Shaping a minibinder against a PqqD family protein

The surface our binder covers runs from the edge of a strand, across a helical face rich in aromatic side chains, and out to a loop with exposed backbone. It belongs to a PqqD family protein from the Bacteroidota/Chlorobiota group.

Here is the target: MLKLKSNVAISESGFVFDAGTGDSFSLNATGLEIVQLIQAGKDFPEILKILSEKYEVDPESFERYYYDFVATLKQMNLFVHHGEE

And here is the starting design, an 82-residue minibinder: SEEIIKEIEKADIDDPKEVMRLLKEILKELMENQKPDETLDKIEETIDILEEKYKDDPDMMKEIYMVKLKRLNHFPPKPKNQ

Here is the predicted structure of the unmutated complex.
């Protein structure tokens, strides 16, 4: 289960700030929604279902987009590491 | 035909200063280009190459992931009601 580090702040506009590193970047609306759903404890099947109500989603294309997006966020060190065990 | 493709092909990816310059050019292209086509495929390929080459360089990896995130913003799912 993915959890954002407690020192990572995300605004309603999608601005992300990591107070521990000083890094910042912006998410688009879809990226912000995915992060918010991850923080709410949703897994991929639930996120796909929720976003399919709002967006034109091809499941295979969205799965690739989702895991690429999550992998990118993991490499930016935004998540706590206990989920890797 | 595409200027960013030429910049990618000429850059010395063994030189971190040239890579930083290239990453800035790619980011600028992603901000200005609305045409998701072969240019974006070349950019994605380049990002993958740089990610593997610089995986042990935290400052470079941070810049690479900033560009990668911007690339992903070009292919969000399309809203149903536009």
């Amino acid at each position: 289960m993915l959890k954002l580090k407690s020192n990572v702040a995300i605004s309603e506009s999608g601005f992300v700030f990591d107070a521990g590193t000083g890094d910042s970047f912006s998410l688009n609306a879809t990226g912000l929604e995915i992060v918010q759903l991850i923080q709410a404890g949703k897994d991929f099947p639930e996120i796909l279902k929720i976003l399919s109500e709002k967006y034109e989603v091809d499941p295979e294309s969205f799965e690739r987009y989702y895991y690429d997006f999550v992998a990118t966020l993991k490499q930016m060190n935004l998540f706590v590491h206990h989920g890797e065990e | 035909s595409e200027e960013i493709i030429k910049e990618i092909e000429k850059a010395d990816i063994d030189d971190p200063k040239e890579v930083m310059r290239l990453l800035k050019e790619i980011l600028k292209e992603l901000m200005e280009n609305q045409k998701p086509d072969e240019t974006l495929d070349k950019i994605e390929e380049t990002i993958d190459i740089l990610e593997e080459k610089y995986k042990d360089d935290p400052d470079m990896m941070k810049e690479i992931y900033m560009v990668k995130l911007k690339r992903l913003n070009h292919f969000p799912p399309k809203p149903k009601n536009q």

The binder lays its fourth helix against the strand and the helical face, and its tail reaches along the loop. Every interface here is a computer model, and every effect on binding is predicted from those models, not measured. Each round changes the best design so far, which we call the template.

1. We begin with K62N and M66S, both in the fourth helix. Binder K62 forms a salt bridge with target D23, while M66 just grazes target S24, F25 and M76. Computed binding goes down. The variant has no reliable placement on the target, so we cannot read new contacts. Losing the charge pair is a plausible cause, but the two changes cannot be separated.

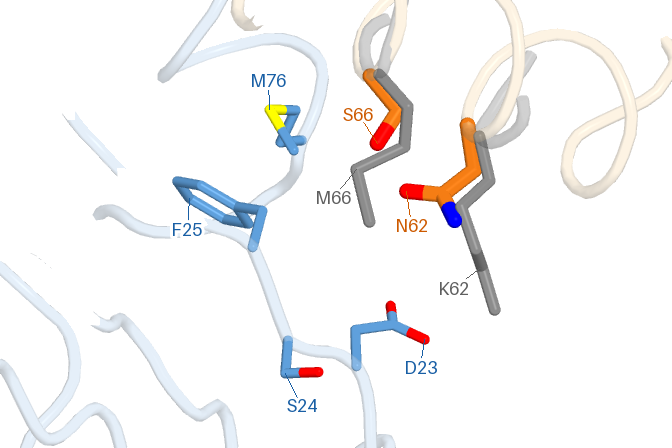
K62N and M66S, overlaid on the template's pose near target D23, S24, F25 and M76, with old side chains gray, new ones orange and target residues blue. Throughout, dashed lines are the polar contacts of just the one model drawn; the description keeps to bonds found in a majority of the models.

2. Now take M66K alone, replacing the methionine that brushes target S24, F25 and M76. Computed binding holds about level, and we keep the starting template. The lysine retains only a faint touch on target M76. In this setting, position 66 seems to contribute little.

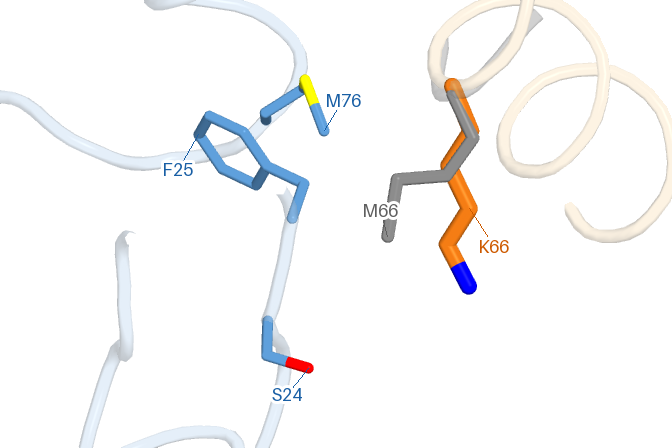
M66K beside target S24, F25 and M76.

3. Next come L72E, F75V and P79N. In the fourth helix, L72 rests against target Y65, D68 and F69; in the tail, F75 skims target Y65 and P79 leans on target Y55. The combination is expected to hurt, and no dependable bound arrangement emerges. One suspect is the glutamate, which would put a negative charge among aromatic rings and beside an aspartate, though either tail change could share the blame.

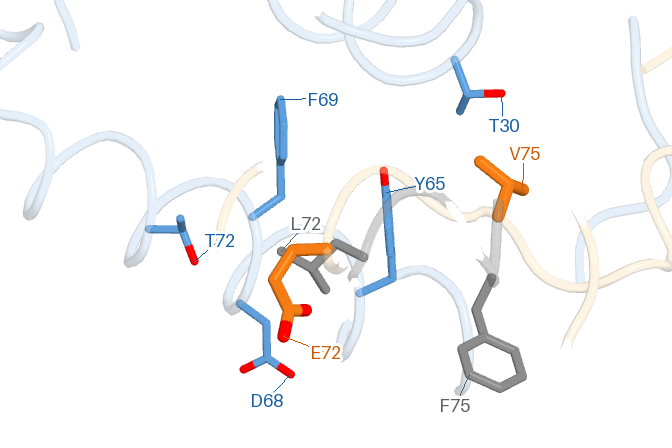
L72E and F75V with target T30, Y65, D68, F69 and T72.

4. L72I alters only the shape of that leucine against target Y65, D68 and F69. Computed binding falls, and the binder's position becomes uncertain. Isoleucine is just as large and just as greasy, but it branches closer to the backbone. We can infer that hydrophobicity alone does not satisfy this site.

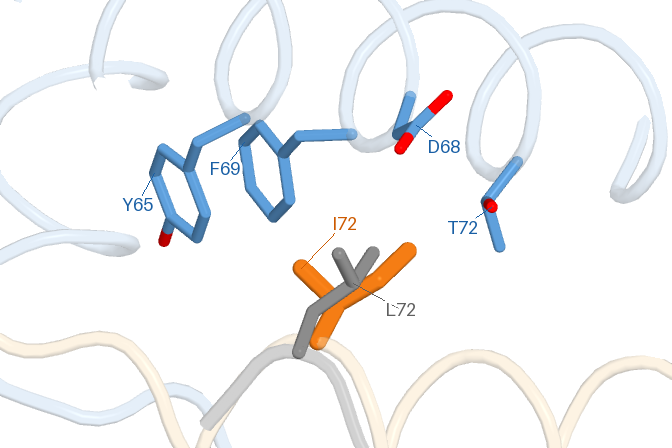
L72I facing target Y65, D68, F69 and T72.

5. This round pairs Y65L with F75Y. The binder's Y65, in the fourth helix, lies against target T72 and Q75, while F75 hardly reaches the target's own Y65. Computed binding goes up, and both changes enter the template. Binder L65 now meets target Q75 and M76, and Y75 settles against target F62 and Y65, although K80 slips off target E56. Fuller aromatic packing, the leucine's fit against methionine, or both may explain the gain.

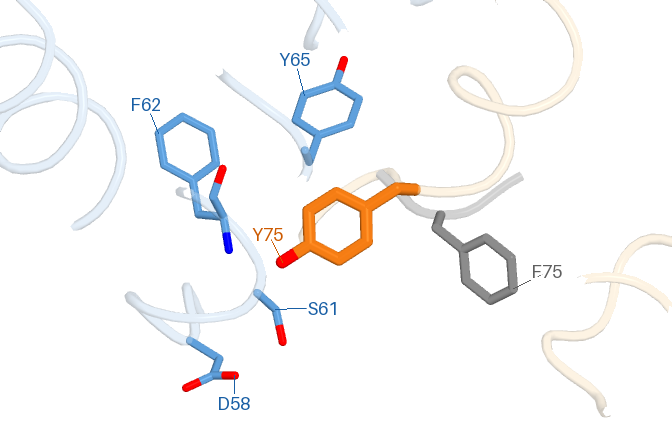
F75Y near target D58, S61, F62 and Y65.

6. Out in the tail, we try K78M and P79A. K78 lies against target E56 and shares a backbone hydrogen bond with it; P79 sits on target Y55. Together they are expected to hurt. M78 nestles among target T30, L51, Y55, V57 and F62, and A79 takes over the bond to E56. Meanwhile binder P77 shifts, and Y75 leaves target F62 and Y65. The tail appears to slide out of register, perhaps costing more than the methionine gains.

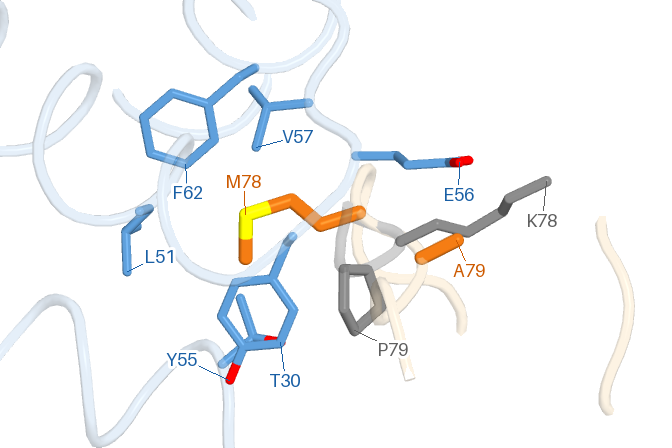
K78M and P79A, with the template overlaid on the new pose, among target T30, L51, Y55, E56, V57 and F62.

7. Back in the fourth helix, L69I replaces a leucine that currently touches target F25, L27 and F69. Computed binding rises sharply, giving us a new template. The isoleucine keeps target F25 and L27 and trades F69 for T72 and M76. Its neighbours engage too: binder M66 against target D23 and M76, and binder K68 against target T72. The different branching probably lets this whole stretch of helix seat more closely.

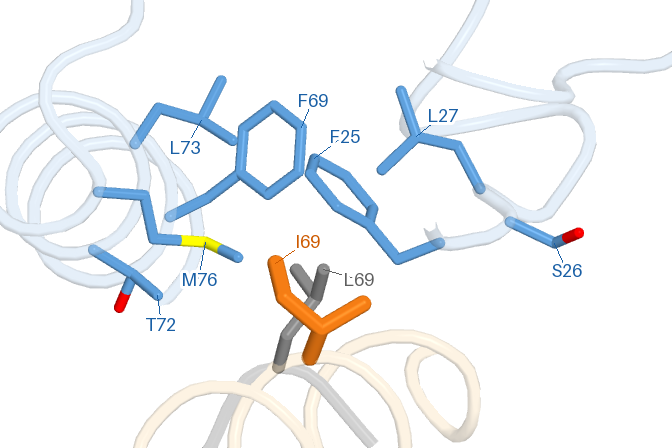
L69I amid target F25, L27, F69, T72 and M76.

8. Consider I26L, M66I and H74Q together. M66 now presses on target D23 and M76, whereas I26, in the second helix, and H74, in the fourth, have no lasting contact with the target. Computed binding drops steeply. I66 scarcely reaches target M76, and binder K68 loses target T72. Isoleucine may lack the reach this site now rewards, though indirect effects of the other changes remain possible.

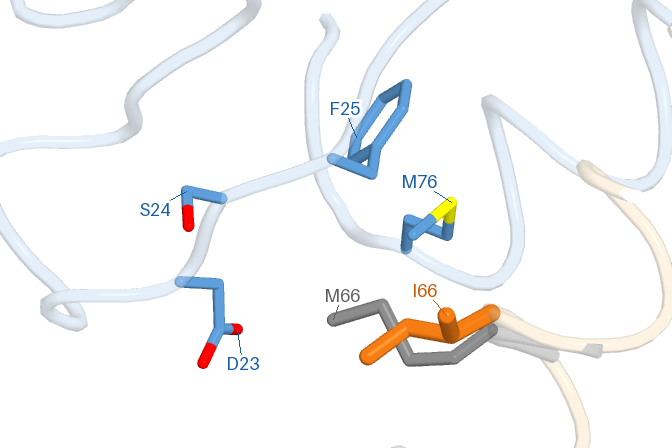
M66I next to target D23, S24, F25 and M76.

9. L72V shortens the side chain lying among target Y65, D68, F69 and T72. This is expected to hurt badly, and it yields no trustworthy picture of the complex. Like isoleucine, valine branches near the backbone, and it is also smaller. It likely fails to fill the space that leucine occupies.

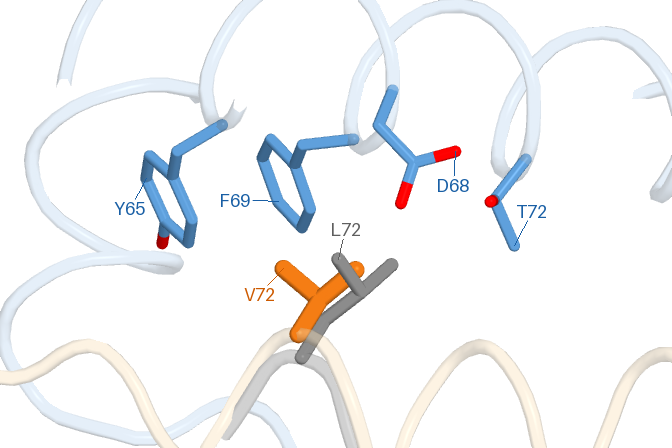
L72V with target Y65, D68, F69 and T72.

10. With K62R, we exchange one positive side chain for another at the salt bridge to target D23. Computed binding is essentially unchanged, so the template keeps its lysine. The arginine makes only glancing contact with D23, suggesting that the exact geometry of this pairing matters little.

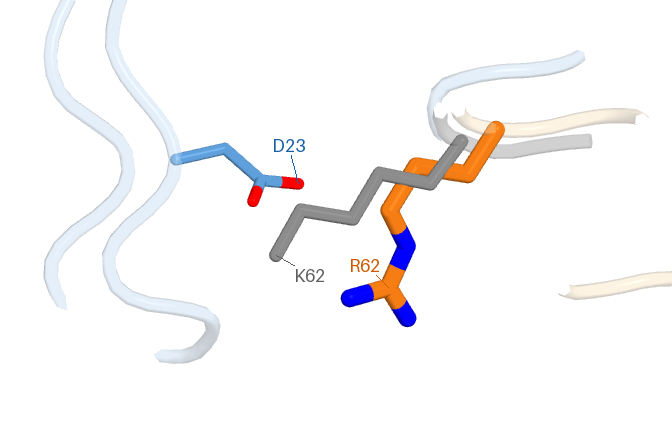
K62R opposite target D23.

11. K80R makes the same exchange in the tail. K80 hydrogen-bonds to the backbone of target S52 and K54 and lies along target E53, K54 and Y55. The change is expected neither to help nor to hurt, and we leave it behind. Arginine preserves those bonds, adds one to the backbone of target Y55, and shifts its packing toward E56. An exposed hydrogen bond competes with water, which may be why the addition brings no clear benefit.

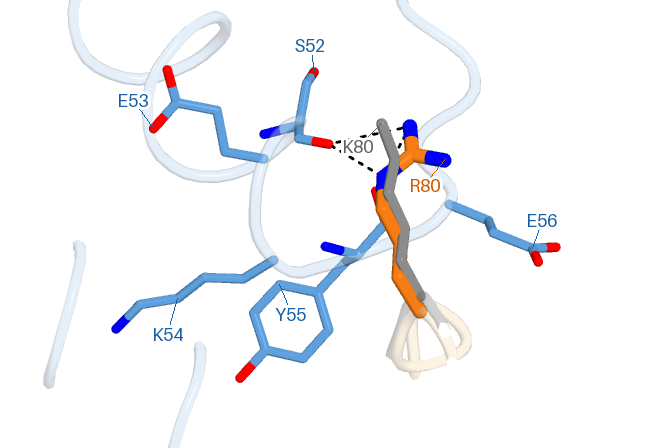
K80R along target S52, E53, K54, Y55 and E56.

12. Here D56N and H74Q accompany K62R. Binder D56, in a loop, and H74 make no persistent target contact, while K62 pairs with target D23. Computed binding goes down. Yet R62 holds the salt bridge and rests against D23, and the other two still form no stable contact, so the contacts do not explain the loss. Since K62R alone is neutral, suspicion falls on its companions.

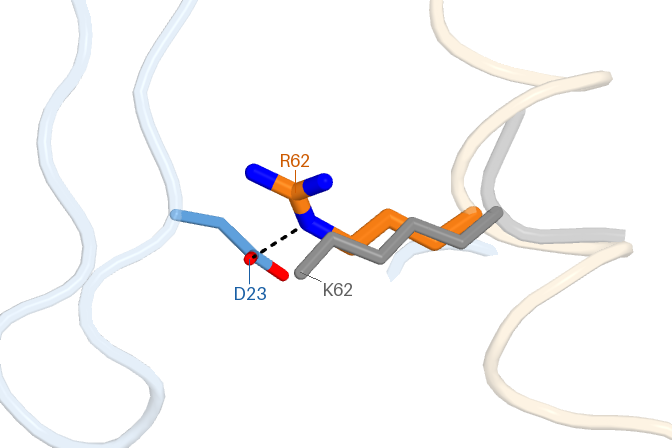
K62R and target D23.

13. Now K62R comes with K6E and P76V. Again K62 bridges to target D23; neither K6, in the first helix, nor P76, in the tail, consistently touches the target. This set is expected to help, and all three join the template. R62 maintains the bridge, V76 lightly brushes target N28 and T30, and E6 stays out of the interface. Greater freedom in the tail or a shift in charge might contribute, but no single change can take the credit.

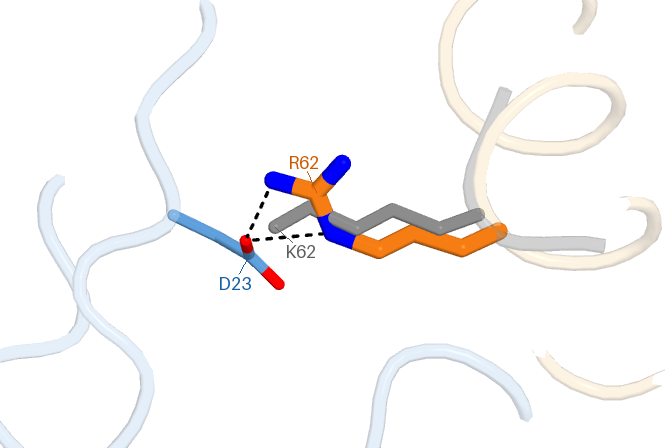
K62R shown with target D23.

14. We turn to E63M and M66I in the fourth helix. E63 has no regular partner on the target, while M66 lies against target D23, F25 and M76. Computed binding declines. Neither new side chain holds a target contact, although binder E44 gains a salt bridge to target R64 and E51 a hydrogen bond to target Q75. As in round 8, lost methionine packing is a likely cause, though M66I again has company.

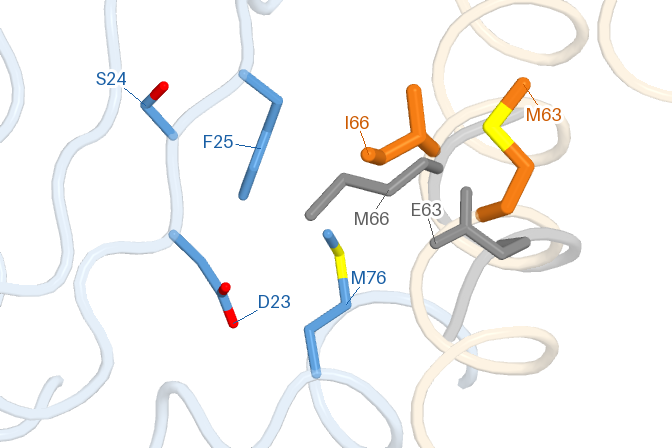
M66I and E63M near target D23, S24, F25 and M76.

15. This round combines E44D and E51L, in the third helix, with K78P. E44 sits near the similarly charged target D68, E51 grazes target Q75, and K78 bonds through its backbone to target E56. Computed binding stays about where it is, and so does the template. D44 and L51 make no sustained contact, while P78 keeps the backbone bond and leans on E56. That bond apparently has no need of a lysine side chain.

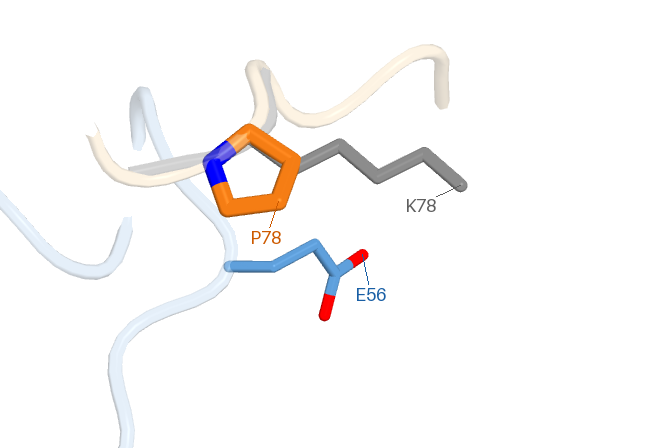
K78P beside target E56.

16. Take K68T, K78W and K80N. K68 rests on target T72, and K78 bonds to the backbone of target E56. K80 bonds to the backbone of target S52 and K54 while lying along K54, Y55 and E56. Computed binding goes down a long way, with no convincing bound pose to inspect. Shorter side chains at 68 and 80 may give up packing, and the bulky tryptophan may displace the tail, but we cannot tell which matters.

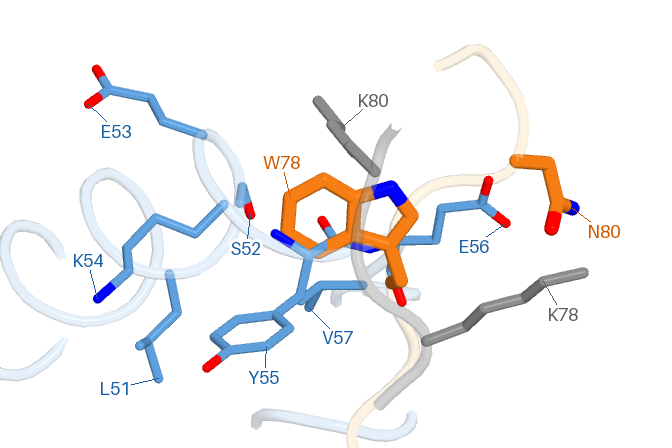
K78W and K80N, overlaid on the template's pose along target L51 through V57.

17. Now we try L72F, N73K and K80L. L72 sits among target Y65, D68, F69 and T72. Its neighbour N73 hydrogen-bonds to the backbone of target S26 and N28 and touches L27, while K80 holds the target stretch from S52 to E56. The trio is expected to hurt greatly. F72 keeps the same partners, but K73 retains only its own backbone's bond to target N28, L80 loses the bond to target S52, and binder M66 leaves target M76. Despite new contacts elsewhere, the lost side-chain hydrogen bonds may be costly, as may the phenylalanine's bulk.

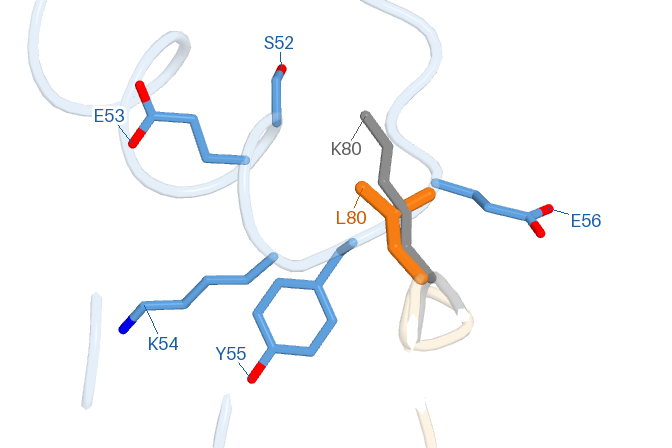
K80L against target S52, E53, K54, Y55 and E56.

The best design overall is the template from round 13, carrying K6E, K62R, Y65L, L69I, F75Y and P76V. Its computed binding is far above that of the start, and its interface is predicted with confidence.

Here is its sequence: SEEIIEEIEKADIDDPKEVMRLLKEILKELMENQKPDETLDKIEETIDILEEKYKDDPDMMREILMVKIKRLNHYVPKPKNQ

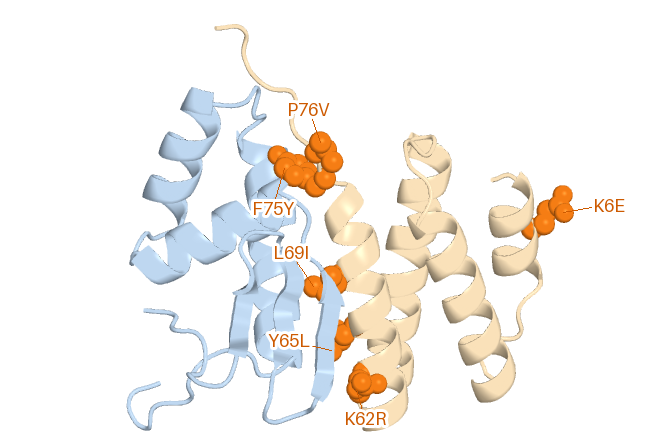
The whole final complex, with the target pale blue, the binder pale orange and the side chains that differ from the start as orange spheres.

So what does this target want? The predictions favor a precisely shaped hydrophobic face on the binder's fourth helix. They prefer isoleucine at 69, against target F25, T72 and M76, but leucine at 72, against target Y65, D68, F69 and T72. The same leucine-to-isoleucine change has opposite effects one helical turn apart. Around that core, the favored design has leucine at 65, methionine at 66, lysine at 68 and a positive charge at 62 facing target D23, where lysine and arginine serve about equally.

Further along, the predictions favor keeping asparagine at 73 for its hydrogen bonds to the target backbone. They also support tyrosine at 75 against target F62 and Y65, though its benefit is seen only together with Y65L. The tail lays P77 and P79 on target Y55, bonds backbone to backbone through 78 and 80, and accepts either lysine or arginine at 80.

The clearest thing to avoid is a side chain that branches near the backbone at binder position 72. With less certainty, because the changes come in groups, the predictions also argue against isoleucine at 66, large hydrophobic residues at 78, and giving up the side-chain hydrogen bonds at 73 and 80.